Designing a minibinder against ribulose-phosphate 3-epimerase

The binder covers a surface of ribulose-phosphate 3-epimerase from Actinomycetes where beta strands meet neighbouring helices, mixing hydrophobic side chains with charged ones. It is a 93-residue minibinder, and each trial edits the best design so far, called the parent. All structures and binding effects here are model predictions, so experiments might show something different.

Target sequence: MEATDDPVSLARHIRAAGVQAGFSLRPGTPIEPYLPTLDEFDLVLIMSVEPGFGGQKFMPDQLDKVRALRHEITTRGLATLIEIDGGISADTIAQAAEAGCDAFVAGSAIFTNDDPAAAVTNLRTLATL

Starting binder: SASPRDRGPLLLEATLRGDTIRYAVLPLTRDEDARRGFARRSRAYAAAFPGVTVREDPAGILTFDIPKASLAAHAALLRLQIAFLQERRRRAQ

Here is the predicted structure of the unmutated complex.
């Protein structure tokens, strides 16, 4: 995918500009510095691929961040949401949901399916187990 | 009623189309009342912002077309999604 025509990146920047400061964590960024002020954010975005290229593989070790955030949110009774972006598909959505994600950003993998309605039903089932 | 593990919408794709951004959003809840409620609120949101349209396809994907320059409309879309997700989260606890 061409970096100059990445509409998902553009949409994320535009979307974030109008919400109380959310933050996004690249794969190399630890969560610990952000925990003390987590309650000030409506949403944390966990990136599960390295930015800059489409089609990159899902990084399951990033789910350790999700689990730690979910634990902190639950323990402190916070309303902060966890969103995950990168490599989400039928193969990965269930483990992301189990780790504690509230929302999932998927790419064109859904649109390349011959039966989009079946793909939607499958993803919905996997995300709500 | 709603599954305790319902997590909210999936953002499938955002596409730059000239001076508009198209968002495809899939509510992942298995709760039909919640999905219909989100679709209703999405239509109300679109009616409140100049140049914003929303439509739902047979698979349940909601497609929003939003003027690129309307930061308020993009922010309002995200707030709509956050409100839905927070409500689902509260019901799951």

1. How would you summarise the binding consequence of I82R? Prediction: greatly reduced binding. In the binder's second helix, I82 rests against the target's L81. With arginine there, the binder finds no reliable placement, possibly because a long, charged side chain suits this hydrophobic contact poorly.

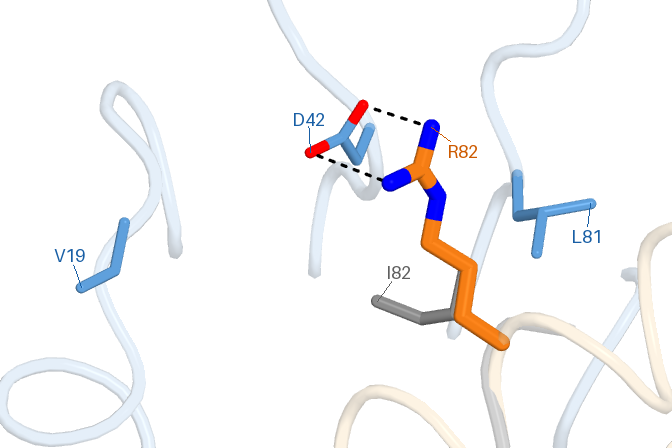
I82R, with the old side chain in gray, the new one in orange, and target residues V19, D42 and L81 in blue. Only one of the repeated predictions is pictured each time, with dashes for its possible hydrogen bonds; the text follows the consensus of the predictions, so the two can differ.

2. Were the binder to carry Y23M+L28Q+A59Y, how would it fare? Prediction: likely far worse than the parent. Y23, in the binder's second strand, only grazes target A11 and I14. In its loops, L28 nestles among target F104, L123, R124 and A127, and A59 meets target A117 and V120. The variant has no dependable pose. A polar glutamine in a largely oily site is one suspect, but the edits cannot be separated.

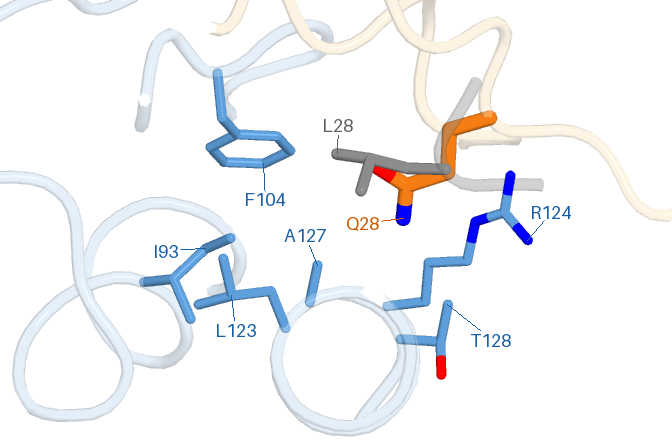
L28Q beside target F104, L123, R124 and A127.

3. What does L28F+A59M+R79G do to the strength of the complex? Prediction: weakens it greatly. Both binder loop residues grow, while its second helix trades R79, which just brushes target G18, for a flexible glycine. No clear binding arrangement emerges. Crowding at the loops or a less stable helix could be responsible.

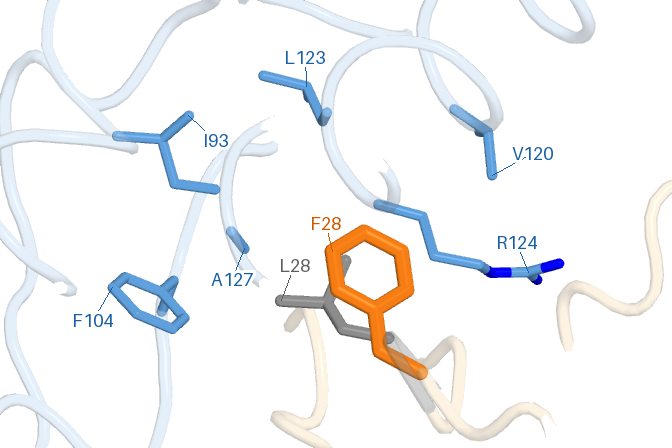
L28F beside target F104, V120, L123 and R124.

4. If you tried L11H, what would you anticipate for binding? Prediction: a decline. In the binder's first strand, leucine lightly touches target F104 and A106, and histidine does much the same while also grazing V105. That explains little, but elsewhere binder T29 loses its backbone hydrogen bond to target R124, and binder R35 and I82 lose their packing against target R124 and L81, respectively.

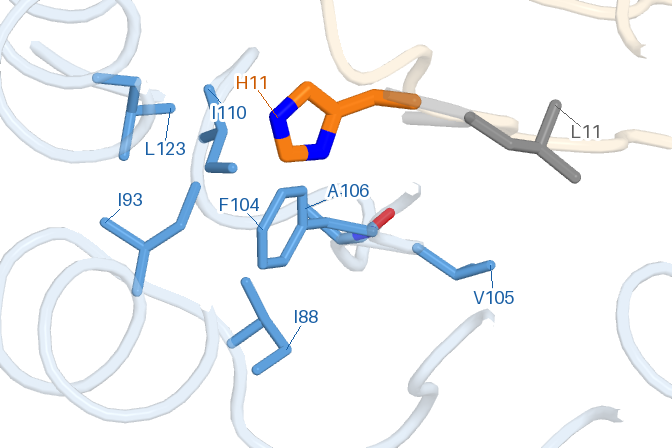
L11H near target F104, V105 and A106.

5. Does D6E+L11F+Q86E compromise binding? Prediction: yes, severely. In the parent, loop residue D6 skims target T128, L11 makes its light strand contacts, and Q86 in the second helix leans on target L81. The variant cannot be placed with confidence, so its contacts cannot tell us whether added bulk or added charge matters more.

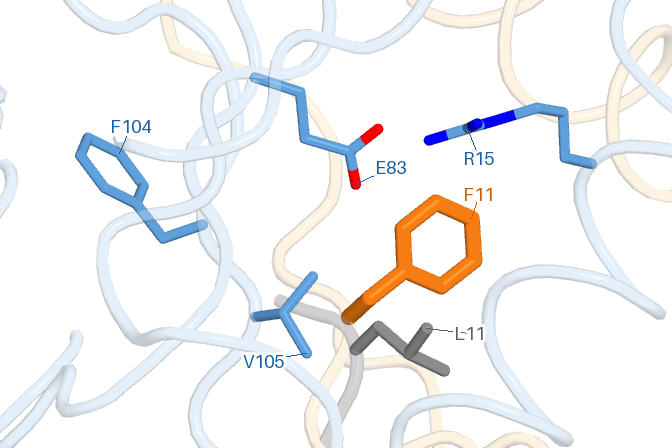
L11F with target R15, E83, F104 and V105.

6. Would L28D help or hurt the interaction? Prediction: hurt, badly. Leucine's packing against target F104, L123, R124 and A127 shrinks to a faint touch on R124, and binder P27 and T29 lose their backbone hydrogen bonds to that arginine. This lone edit suggests that the site needs hydrophobic packing, which a short carboxylate cannot supply even beside a positive charge.

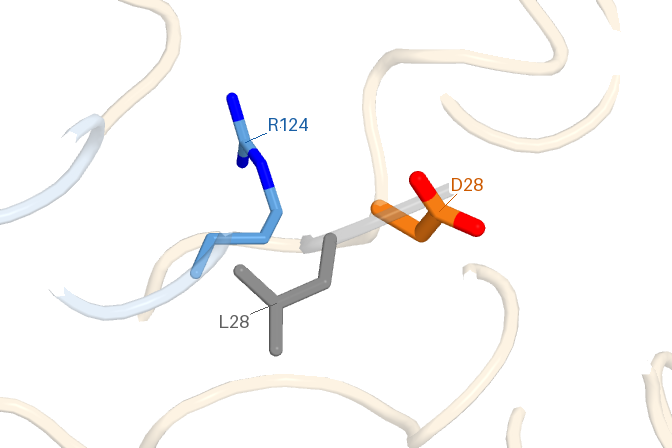
L28D and target R124, with the old binder overlaid on the new pose.

7. What is the binding consequence of R30Q? Prediction: enhanced binding. In this binder loop, glutamine keeps arginine's hydrogen bond to target T128 but gives up packing against T128 and R124. Elsewhere, binder L12 gains contact with target R15, while binder T29 loses its backbone hydrogen bond. Removing a positive charge near target R124 may outweigh the losses. R30Q is carried forward.

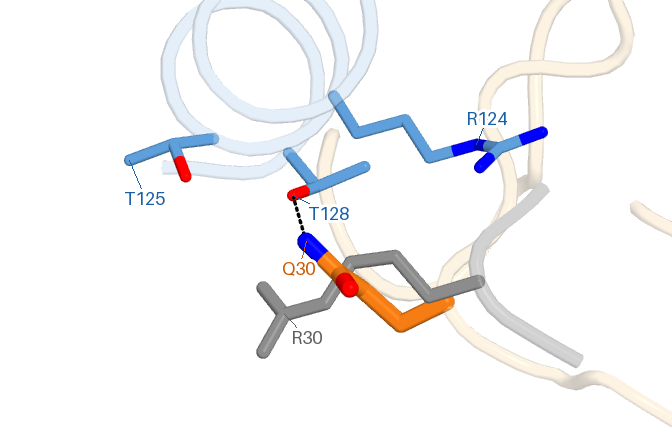
R30Q beside target R124, T125 and T128.

8. With I82F, how would the binder compare with its parent? Prediction: likely far worse. Isoleucine lies against target D42 and L81, whereas phenylalanine reaches target V19, L43 and L81, and binder L12 loses contact with target R15. The new hydrophobic contacts do not explain the drop. Perhaps the larger ring disturbs how the helix sits.

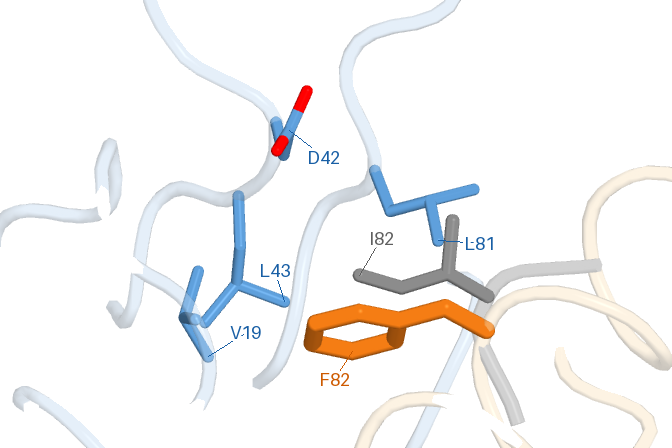
I82F among target V19, D42, L43 and L81.

9. What does R35E do to the strength of the complex? Prediction: weakens it. R35, in the binder's first helix, packs against target R124 despite their like charges. Glutamate replaces that packing with a salt bridge, and binder L16 loses contact with target L10. The charge pairing looks attractive, but apparently does not repay what is lost.

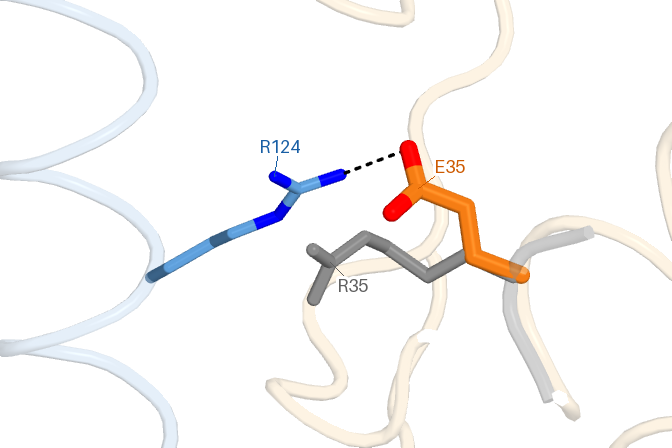
R35E beside target R124.

10. What outcome would you anticipate from L12I+A14R+L28F? Prediction: a steep decline. Binder L12 pairs its backbone with target F104 and A106 and packs against target R15 and V105, while A14, in the same binder strand, hardly reaches target A11. The variant has no trustworthy pose. L28F again puts a ring in leucine's site, but with other edits present it cannot take the blame alone.

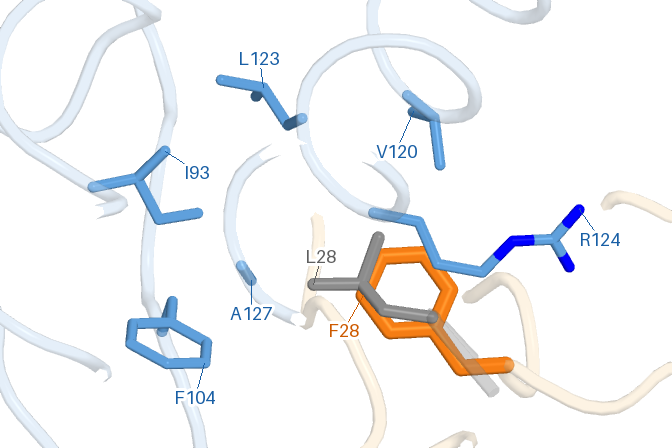
L28F with target I93, F104, L123 and A127.

11. Is binding compromised by L12D+I21V+I82V? Prediction: yes, heavily. Binder D12 only skims target V105 and A106, without leucine's packing or backbone hydrogen bonds. In the binder's second strand, V21 loses the contact with target I14, and in its helix V82 keeps target L81 but loses D42. Broken strand pairing is a plausible cause, though every edit removes some packing.

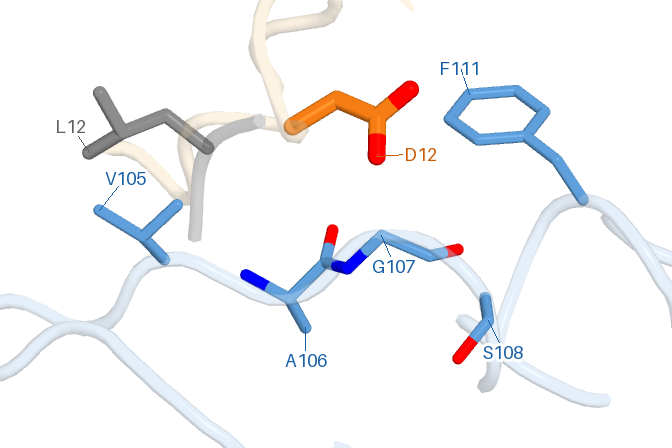
L12D near target V105 and A106, with the old binder overlaid on the new pose.

12. Would P27Y help or hurt? Prediction: hurt, a great deal. Proline in the binder's second strand makes a backbone hydrogen bond to target R124, which tyrosine scarcely touches. Backbone pairing with target D102 also moves from binder L10 to G8, suggesting that the bulky ring shifts the binder along the target.

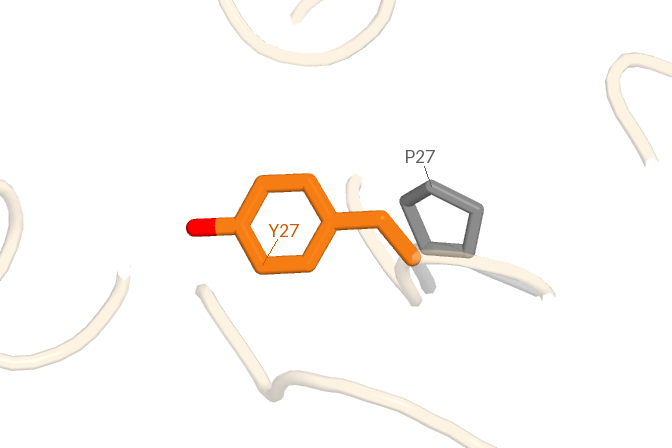
P27Y, with no target residue near enough to be drawn.

13. How would you sum up the effect of P9G? Prediction: enhanced binding. This binder loop proline presses against target D102 and F104, whereas glycine merely grazes D102. Meanwhile binder L11 gains packing against target L123. A more flexible backbone may let the adjoining strand settle better. P9G joins R30Q in the parent.

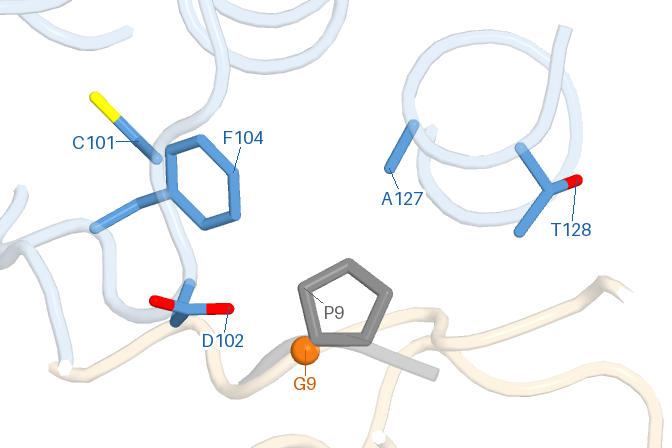
P9G near target C101, D102 and F104.

14. Were the binder to carry L10P+L78F+Q81E, how would it fare? Prediction: likely far worse than the parent. Binder L10 pairs its backbone with target D102 and F104. In the binder's second helix, L78 packs against target R15 and V19, and Q81 hydrogen-bonds to that same arginine. No convincing pose remains. Proline lacks the amide hydrogen used in strand pairing, which makes L10P a reasonable but unproven culprit.

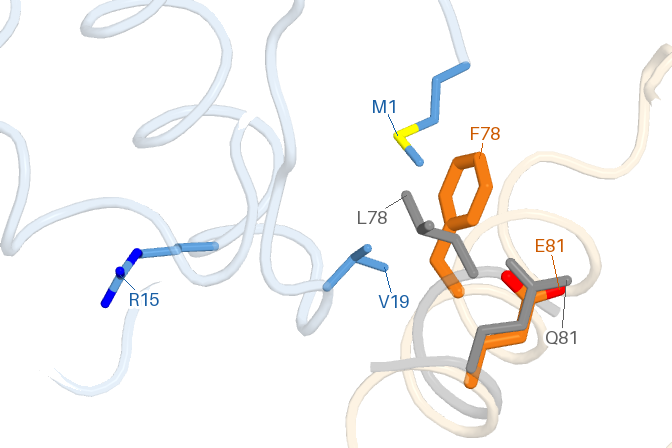
L78F+Q81E with target M1, R15 and V19.

15. What does E13L do to the strength of the complex? Prediction: nothing notable. Glutamate in the binder's first strand lies against target G107 and F111 and hydrogen-bonds to the backbone of target S108. Leucine gives up that bond and packs against target S108 and F111, apparently an even trade. The parent keeps E13.

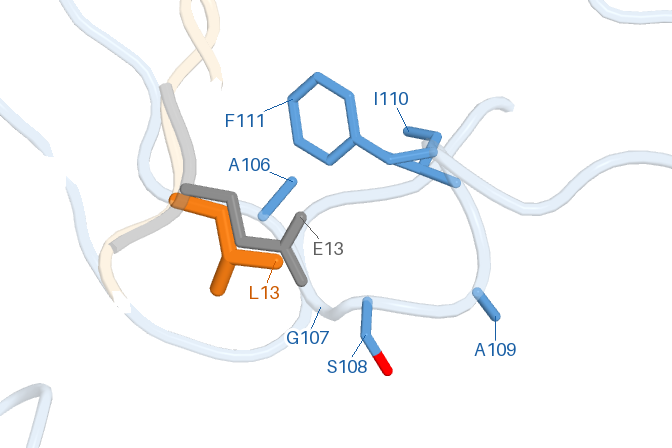
E13L beside target G107, S108 and F111.

16. If you tried E13N+P27V+L78R, what would you anticipate? Prediction: an improvement. Binder N13 hydrogen-bonds to the backbone of target A106 and packs against target S108 and F111. Binder V27 preserves the backbone bond to target R124. Binder R78 exchanges leucine's contacts with target R15 and V19 for a salt bridge to target E83, plus packing against target G18 and a hydrogen bond to its backbone. The new polar contacts may explain the gain, but no edit is isolated. All three are carried forward.

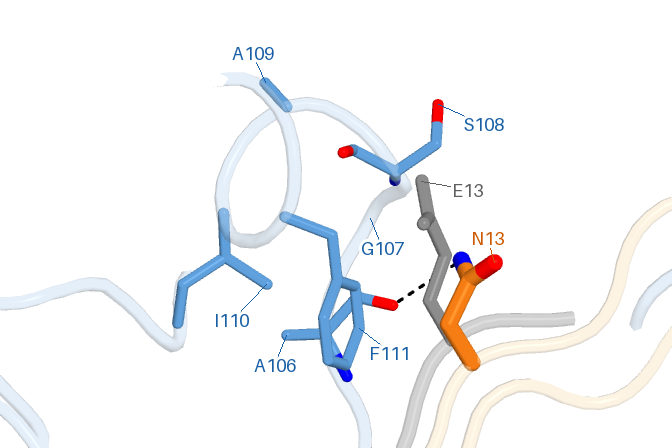
E13N beside target A106, S108 and F111.

17. Does G18H compromise binding? Prediction: no, binding is about the same. The binder's own G18 sits in a loop without lasting target contact, and histidine only brushes target M1, probably too lightly to matter. The edit is not kept.

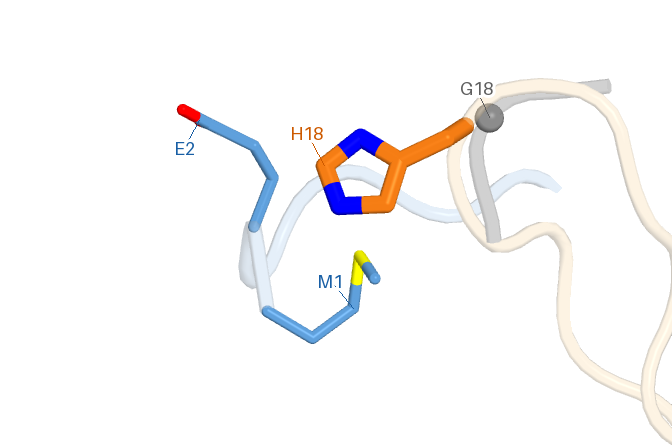
G18H near target M1 and E2.

18. Would D19E help or hurt the interaction? Prediction: neither, really. Neither acidic side chain holds on to the target from this binder loop. Binder A59 and R78 gain packing against target A117 and V19, respectively, without evident benefit, and the parent stays as it is.

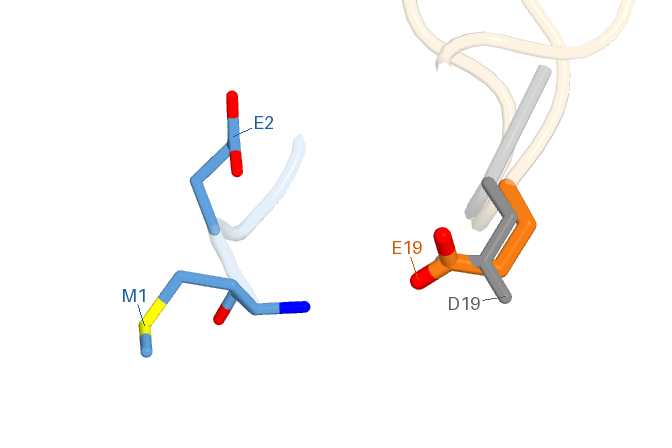
D19E with target M1 and E2.

19. What is the binding consequence of Q30L? Prediction: essentially unaltered binding. Leucine replaces glutamine's hydrogen bond to target T128 with packing against target R124 and T128. Both side chains are neutral, which fits the idea that shedding arginine's charge matters more here than the hydrogen bond. The parent keeps Q30.

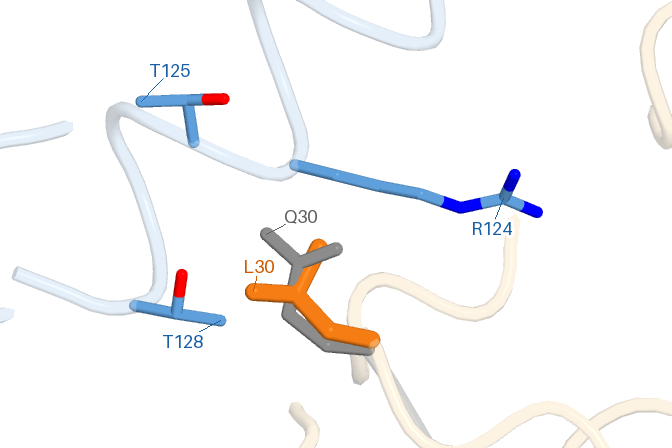
Q30L beside target R124, T125 and T128.

The best design comes from trial 16 and carries P9G+E13N+P27V+R30Q+L78R. It is predicted to bind far better than the starting binder, with a confidently modelled interface.

Final binder: SASPRDRGGLLLNATLRGDTIRYAVLVLTQDEDARRGFARRSRAYAAAFPGVTVREDPAGILTFDIPKASLAAHAALRRLQIAFLQERRRRAQ

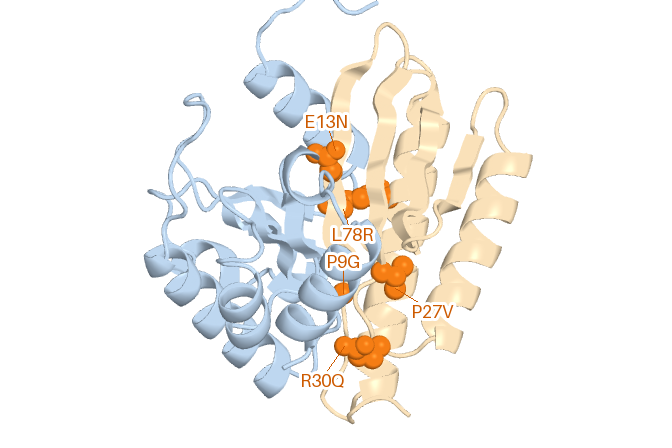
The whole final complex, with the target in pale blue, the binder in pale orange, and side chains that differ from the start as orange spheres.

The predictions favor a binder whose first strand pairs, through the backbones of L10 and L12, with target D102, F104 and A106. Around that pairing they favor hydrophobic side chains of moderate size: binder L11 against target F104, I110 and F111, binder L28 among target F104, L123, R124 and A127, and binder I82 against target L81. They also favor glycine at binder position 9, a neutral glutamine or leucine at 30, and arginine over glutamate at 35. Binder N13, V27 and R78 are favored as a set, bonding to target A106, R124 and E83, respectively.

The predictions argue against aspartate at binder position 28, charge or aromatic bulk at 82, histidine at 11 and tyrosine at 27. Less directly, from combined edits, they warn against disturbing the strand pairing at 10 and 12. A new salt bridge or a larger hydrophobic side chain is not enough in itself, so weigh each against the contacts it displaces.